User: The target is a translation initiation inhibitor from Gammaproteobacteria: MRALPLLILGLLGSPLTAAAGEVPLERHQLGSWETDIGYTGVVRDGDTLHVSGVPCRGADMQAAVRDCYGKLTKILQQFDADSSQVVKETVFTTDMDGLIKAIPERKTFFADGKYPAASWVQISRLFDAEAKLEVEWTVRLK

The starting design is a 93-residue minibinder: GEERRREAEALLQLFKMASAVLRKAEELKELRERGASEEEKERVKEEIRELMSEIIAYARANGQDPESYKSYIAFMSGDPLMEELWDEAEAAQ

Predicted structure:
Amino acid sequence: MRALPLLILGLLGSPLTAAAGEVPLERHQLGSWETDIGYTGVVRDGDTLHVSGVPCRGADMQAAVRDCYGKLTKILQQFDADSSQVVKETVFTTDMDGLIKAIPERKTFFADGKYPAASWVQISRLFDAEAKLEVEWTVRLK
Amino acid sequence: GEERRREAEALLQLFKMASAVLRKAEELKELRERGASEEEKERVKEEIRELMSEIIAYARANGQDPESYKSYIAFMSGDPLMEELWDEAEAAQ
Repeated sequence: MRALPLLILGLLGSPLTAAAGEVPLERHQLGSWETDIGYTGVVRDGDTLHVSGVPCRGADMQAAVRDCYGKLTKILQQFDADSSQVVKETVFTTDMDGLIKAIPERKTFFADGKYPAASWVQISRLFDAEAKLEVEWTVRLK
Repeated sequence: GEERRREAEALLQLFKMASAVLRKAEELKELRERGASEEEKERVKEEIRELMSEIIAYARANGQDPESYKSYIAFMSGDPLMEELWDEAEAAQ
């Protein structure tokens, strides 16, 4: 019995582009003030988002945490991403004791224990003098 | 240079004025949450419009684009009402 040759399937189109192997950065502004003072709200580098720090206000730290993580959640939604894709977080605060007390509030923005690598630091002042914290995220896209 | 120094001073002043608007926006949000009277809410809205009018005039006088401060206030406050109040203040110019 002769074995039949396998069909050649090597003609499946690769989705690969003929690009030079370098993907340009995408600069996404959250508002026009960013160019006036010289920064970009979100820079996409391939499958990585670099989200500029978001300064946040509130009557107390819990309200400011809700403001920050709510804004950041909405920003990620513009890129079809969620908090489980955050790989690094840095938090700058003017009141570390207040931030520690707000940890339970912060945890509600992350599902299933999927927390980012994180640094939290106290500083003397943020860009907005009445902001209580500023949160910056690095995000991996799908 | 002197032109860069003037720009820097204008930026500082404009962001201070925007911060004053944001403080009033927080006050208005609190009034809405506790069900304050329409009279109390309108008084704070008028204060916000007055501050916004000052920002618009100052930005134009110093070669800055008022739209940058509109978008900043809208982003920071997270409140669609701030854009409405801004448009009212601008229309009254």

How does it sit?

Model: All structures and effects here are computed rather than measured, with each outcome drawn from a comparison of predicted interfaces.

On binder helix 1, F15 lies against target I37 and F127, while S19, L22 and E26 gather around target R57, and R23 pairs with target E130. On helix 3, S68, S71, Y72 and F75 surround target W33, and M76 meets target P55 and K71. Each step edits the parent sequence, meaning the best binder so far.

User: What do S19W and R23N do?

Model: S19 hydrogen-bonds to target R57, and R23 forms a salt bridge with target E130. Predicted binding is improved, and both edits carry forward. W19 rests on target F127 and D128, N23 takes over hydrogen bonding to R57, and binder F75 gains a backbone hydrogen bond to target K71. The broad indole probably buries more surface, though the edits' contributions are not separated.

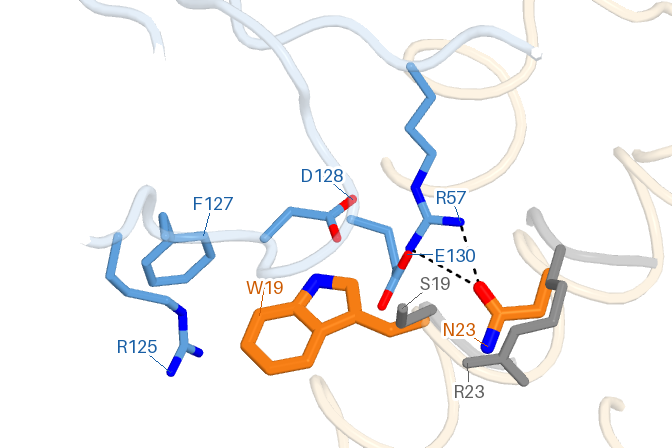
S19W and R23N near target R57, F127, D128 and E130, with old side chains gray, new ones orange and target residues blue. Only one of the repeated predictions is pictured each time, with dashes for its possible hydrogen bonds; the description keeps to bonds found in a majority of the models.

User: What about W19Y with E26Y?

Model: W19 covers target F127 and D128, while E26 pairs with target R57. The variant ranks far lower and cannot be placed reliably. A smaller ring and the loss of a negative charge may both contribute.

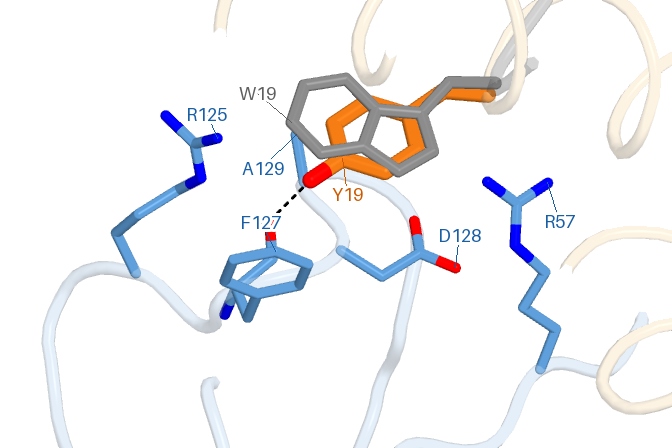
W19Y near target R57, F127 and D128.

User: And S71Y with M76Y?

Model: S71 touches target W33, and M76 meets target P55, with a backbone hydrogen bond to target K71. Predicted binding is reduced. The tyrosines keep those contacts and Y76 also reaches W33, but binder F75 loses target V54 and its own bond to K71. The added bulk may displace F75.

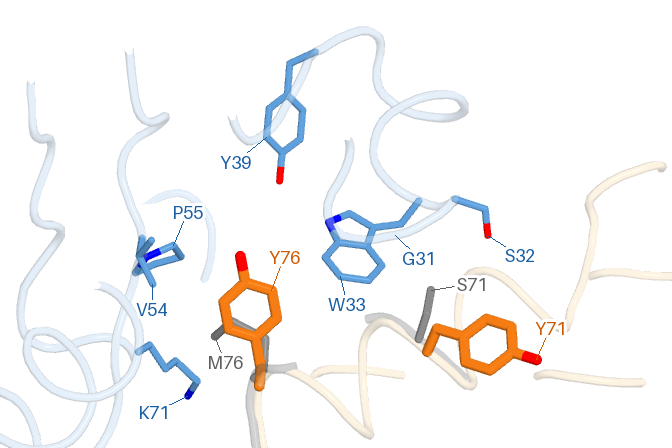
S71Y and M76Y near target W33, V54, P55 and K71.

User: How does L11Y with E26R fare?

Model: L11 has no steady partner, while E26 forms its salt bridge with target R57. This step ranks lower. Its placement is uncertain, but repulsion between binder R26 and target R57 is a plausible cause.

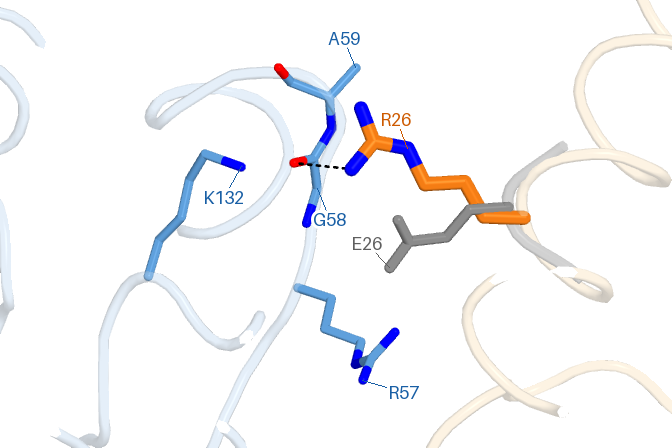
E26R near target R57, G58 and A59.

User: What happens with F15W, N23D and F75E?

Model: F15 contacts target I37 and F127, N23 bonds to target R57, and F75 sits among target L30, W33 and V54. Predicted binding is sharply reduced, and no dependable arrangement emerges. Burying glutamate among nonpolar groups is probably costly, although any of the three edits could contribute.

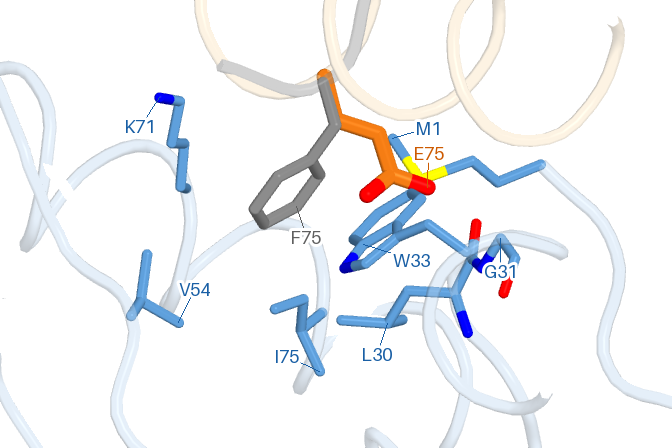
F75E, laid onto the earlier design's pose, near target L30, W33 and V54.

User: What about E67S alone?

Model: E67 only grazes target S32. Predicted binding is essentially unchanged, so the parent sequence stays. Serine makes the same marginal contact, suggesting that neither side chain contributes much.

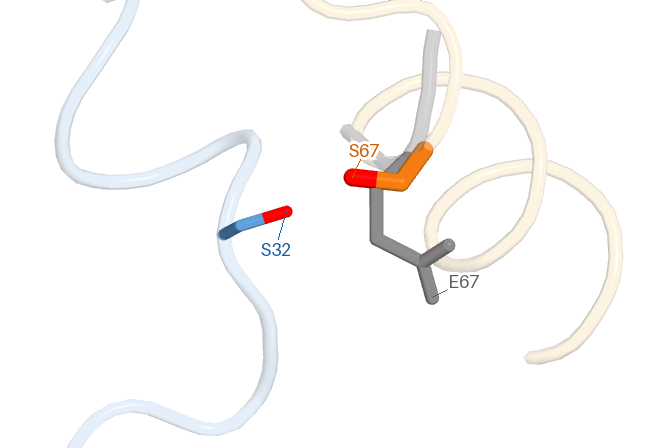
E67S beside target S32.

User: And E26D, S68H and L81E together?

Model: E26 lies along target R57 and pairs with its charge. S68 hydrogen-bonds to target S32 and D36 and touches target W33, while L81, on helix 4, has no steady contact. The variant ranks higher and becomes the parent sequence.

D26 keeps the salt bridge. H68 fits against S32, W33 and D36, still bonding to D36, and E81 finds no partner. Binder Y69 gains a hydrogen bond to target D36 and M76 reaches target D128, while F75 loses target L30. Histidine may help by filling space while remaining polar, but its effect is not isolated.

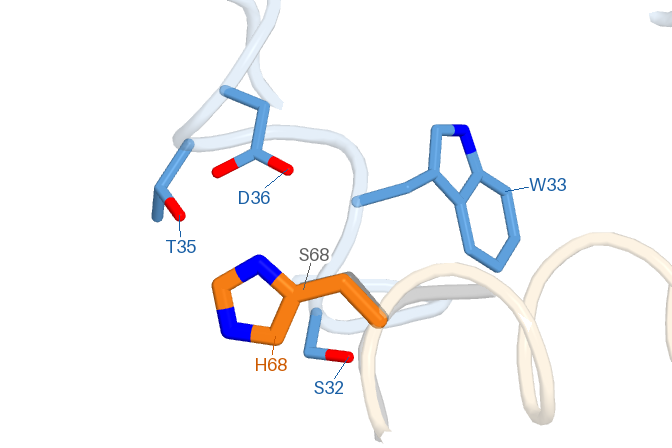
S68H near target S32, W33, T35 and D36.

User: What does M52A do?

Model: M52, on helix 2, makes no lasting contact with the target. The ranking is about the same, and the edit is not kept. Alanine makes none either, as expected for a position outside the interface.

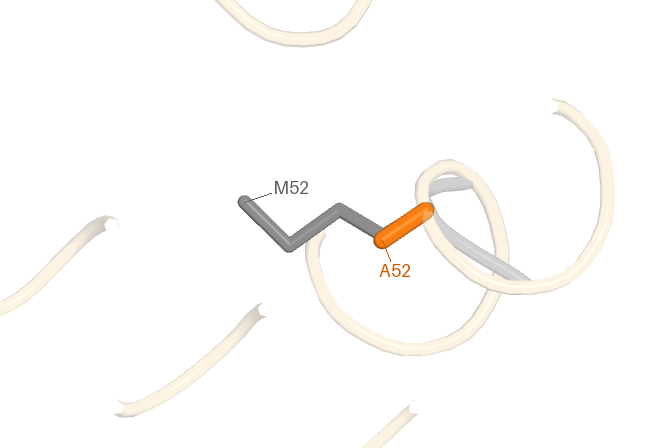
M52A, with no target residue close enough to draw.

User: How about F15M, W19F and Y69F?

Model: F15 touches target I37 and F127, W19 covers target F127 and D128, and Y69 bonds to target D36. Together the edits greatly reduce predicted binding. M15 retains only F127, F19 keeps both partners with a smaller ring, and F69 lacks the hydroxyl for the D36 bond. Binder S71 also loses a hydrogen bond to target S32. These losses probably add up.

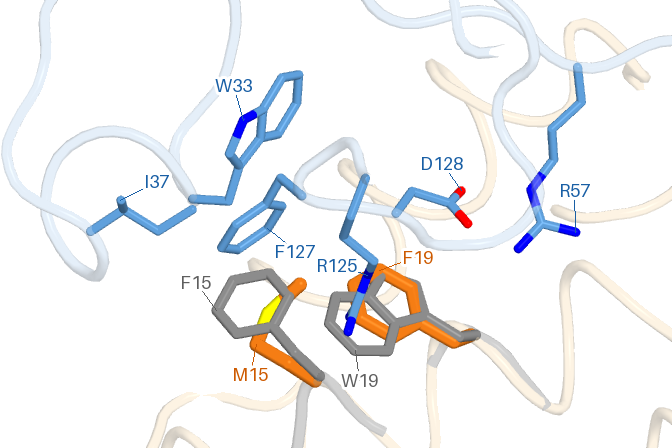
F15M and W19F near target I37, F127 and D128.

User: And W19N by itself?

Model: W19 lies across target F127 and D128. With asparagine there, the design ranks lower. N19 only brushes those residues and target R57, which suggests that this spot favors a large ring over a small polar group.

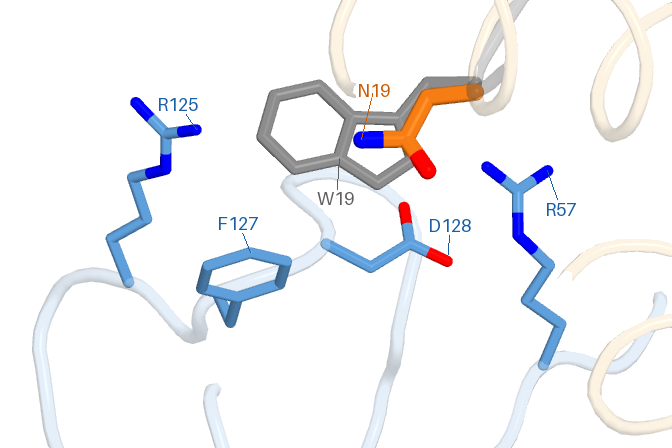
W19N near target R57, F127 and D128.

User: What comes of L11I with F75L?

Model: In this parent sequence, L11 leans on target D36, while F75 touches target W33 and V54 and has a backbone hydrogen bond to target K71. Predicted binding is reduced. I11 scarcely reaches target D36 and I37, and L75 keeps only W33. Binder F15 and M76 gain contact with W33, but M76 loses target D128. Leucine is probably too small to replace the ring, though I11 may share the cost.

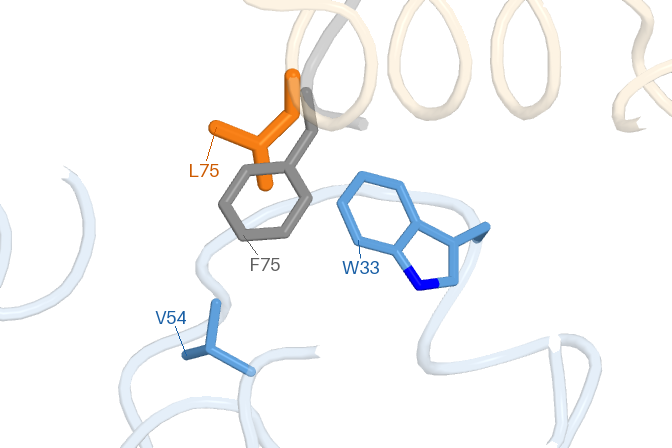
F75L beside target W33 and V54.

User: What about L11K?

Model: L11 sets a nonpolar side chain against the acidic target D36. The edit improves predicted binding and joins the parent sequence. K11 forms a salt bridge with D36, binder Y69 loses its bond to that residue, and F75 regains target L30. Charge pairing is the likely benefit.

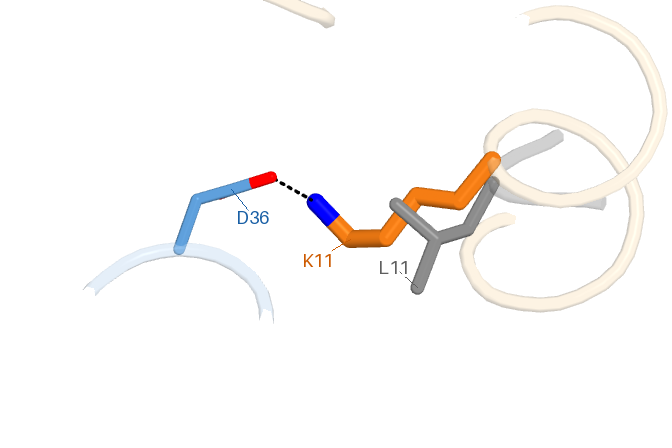
L11K beside target D36.

User: And D26Q with E67Y?

Model: D26 pairs with target R57, and E67 skims target S32. This combination ranks lower. Q26 loses the salt bridge and only brushes target G58 and A59, while Y67 settles against S32. The new contact apparently fails to make up for the lost charge pair.

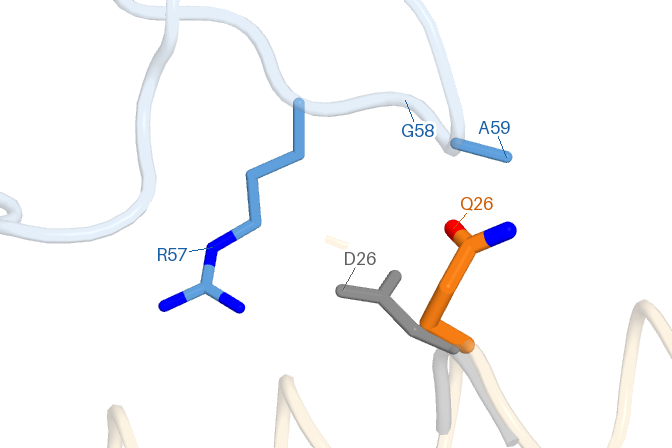
D26Q near target R57, G58 and A59.

User: What does K11E do?

Model: K11 forms the salt bridge with target D36. Reversing its charge strongly reduces predicted binding. E11 puts its acid right against D36, and although binder Y69 regains its bond there, F75 loses target L30 and M76 loses target D128. With lysine ranking above leucine and glutamate far below lysine, charge is the likely explanation.

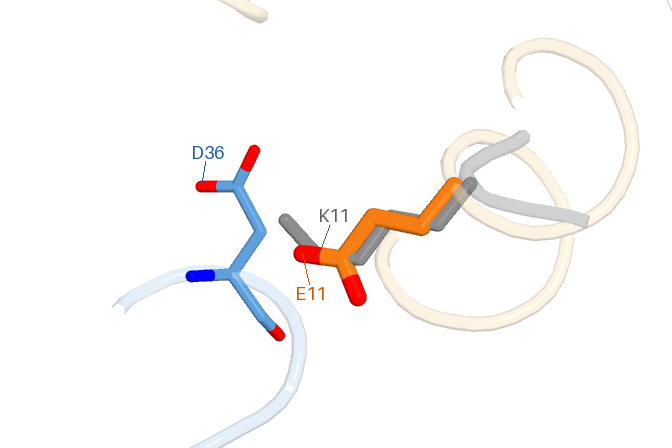
K11E beside target D36.

User: How do L22F, Y69R and F75A fare?

Model: L22 rests on target R57, Y69 grazes target D36, and F75 contacts target L30, W33 and V54. The variant ranks far lower. Its position is too uncertain to assign contacts. Removing the F75 ring probably leaves a gap, but the other edits may also matter.

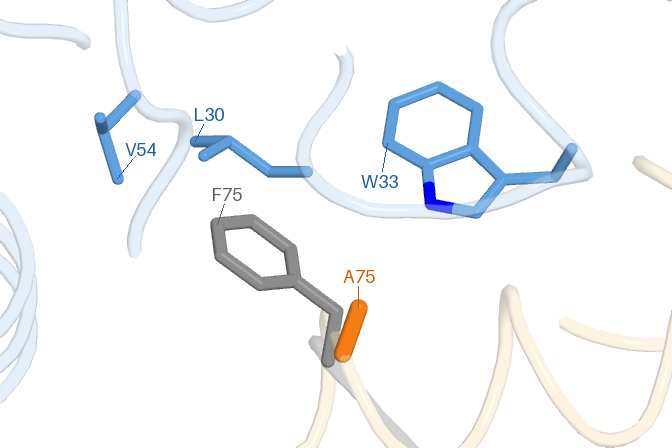
F75A near target L30, W33 and V54.

User: What about K16E with Y69M?

Model: K16 has no steady partner, and Y69 makes only glancing contact with target D36. Predicted binding is improved, so both edits are kept. E16 has no partner either, and M69 just brushes target W33 and D36. Binder F15 now reaches both of those residues, while K11 touches D36 without the salt bridge and F75 loses target L30. These mixed changes do not clearly explain the gain.

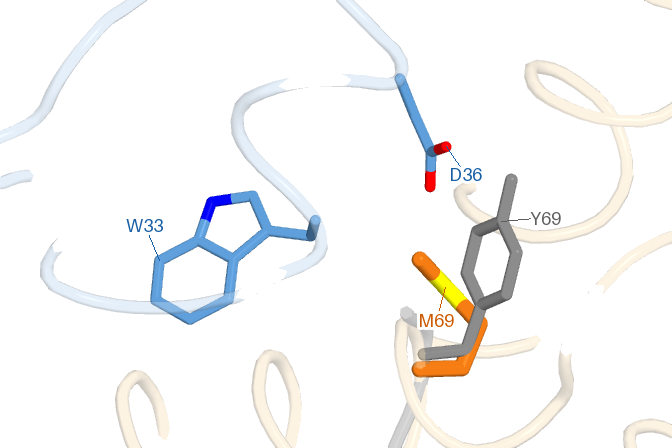
Y69M near target W33 and D36.

User: Which design is best overall?

Model: The one carrying L11K, K16E, S19W, R23N, E26D, S68H, Y69M and L81E ranks far higher than the start, and its interface is predicted with confidence.

Its sequence is: GEERRREAEAKLQLFEMAWAVLNKADELKELRERGASEEEKERVKEEIRELMSEIIAYARANGQDPEHMKSYIAFMSGDPEMEELWDEAEAAQ

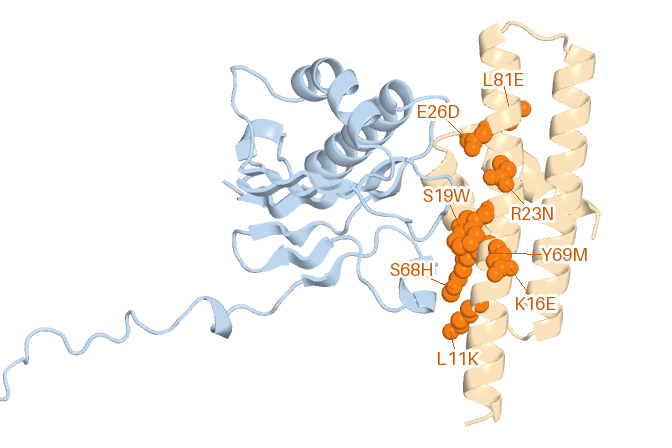
The final complex, with the target pale blue, the binder pale orange and side chains that differ from the start as orange spheres.

User: What does this target want from a binder?

Model: The predictions favor aromatic side chains on two nonpolar patches. Binder F15 and W19 cover the area around target F127, while F75 sits against target W33 and V54. Binder H68, S71 and Y72 help enclose W33, and M76 meets target P55 and D128.

Around these, they favor complementary polar groups. Target R57 takes an acid at binder position 26, supported by N23 and L22. Target D36 suits lysine at binder position 11, although that salt bridge does not persist, and a hydrogen-bonding group such as H68.

Single edits argue against an acid at position 11 and a small polar residue at 19. Combined edits suggest, less directly, avoiding replacements for F15 or F75, loss of the acid at 26, and tyrosines at both 71 and 76.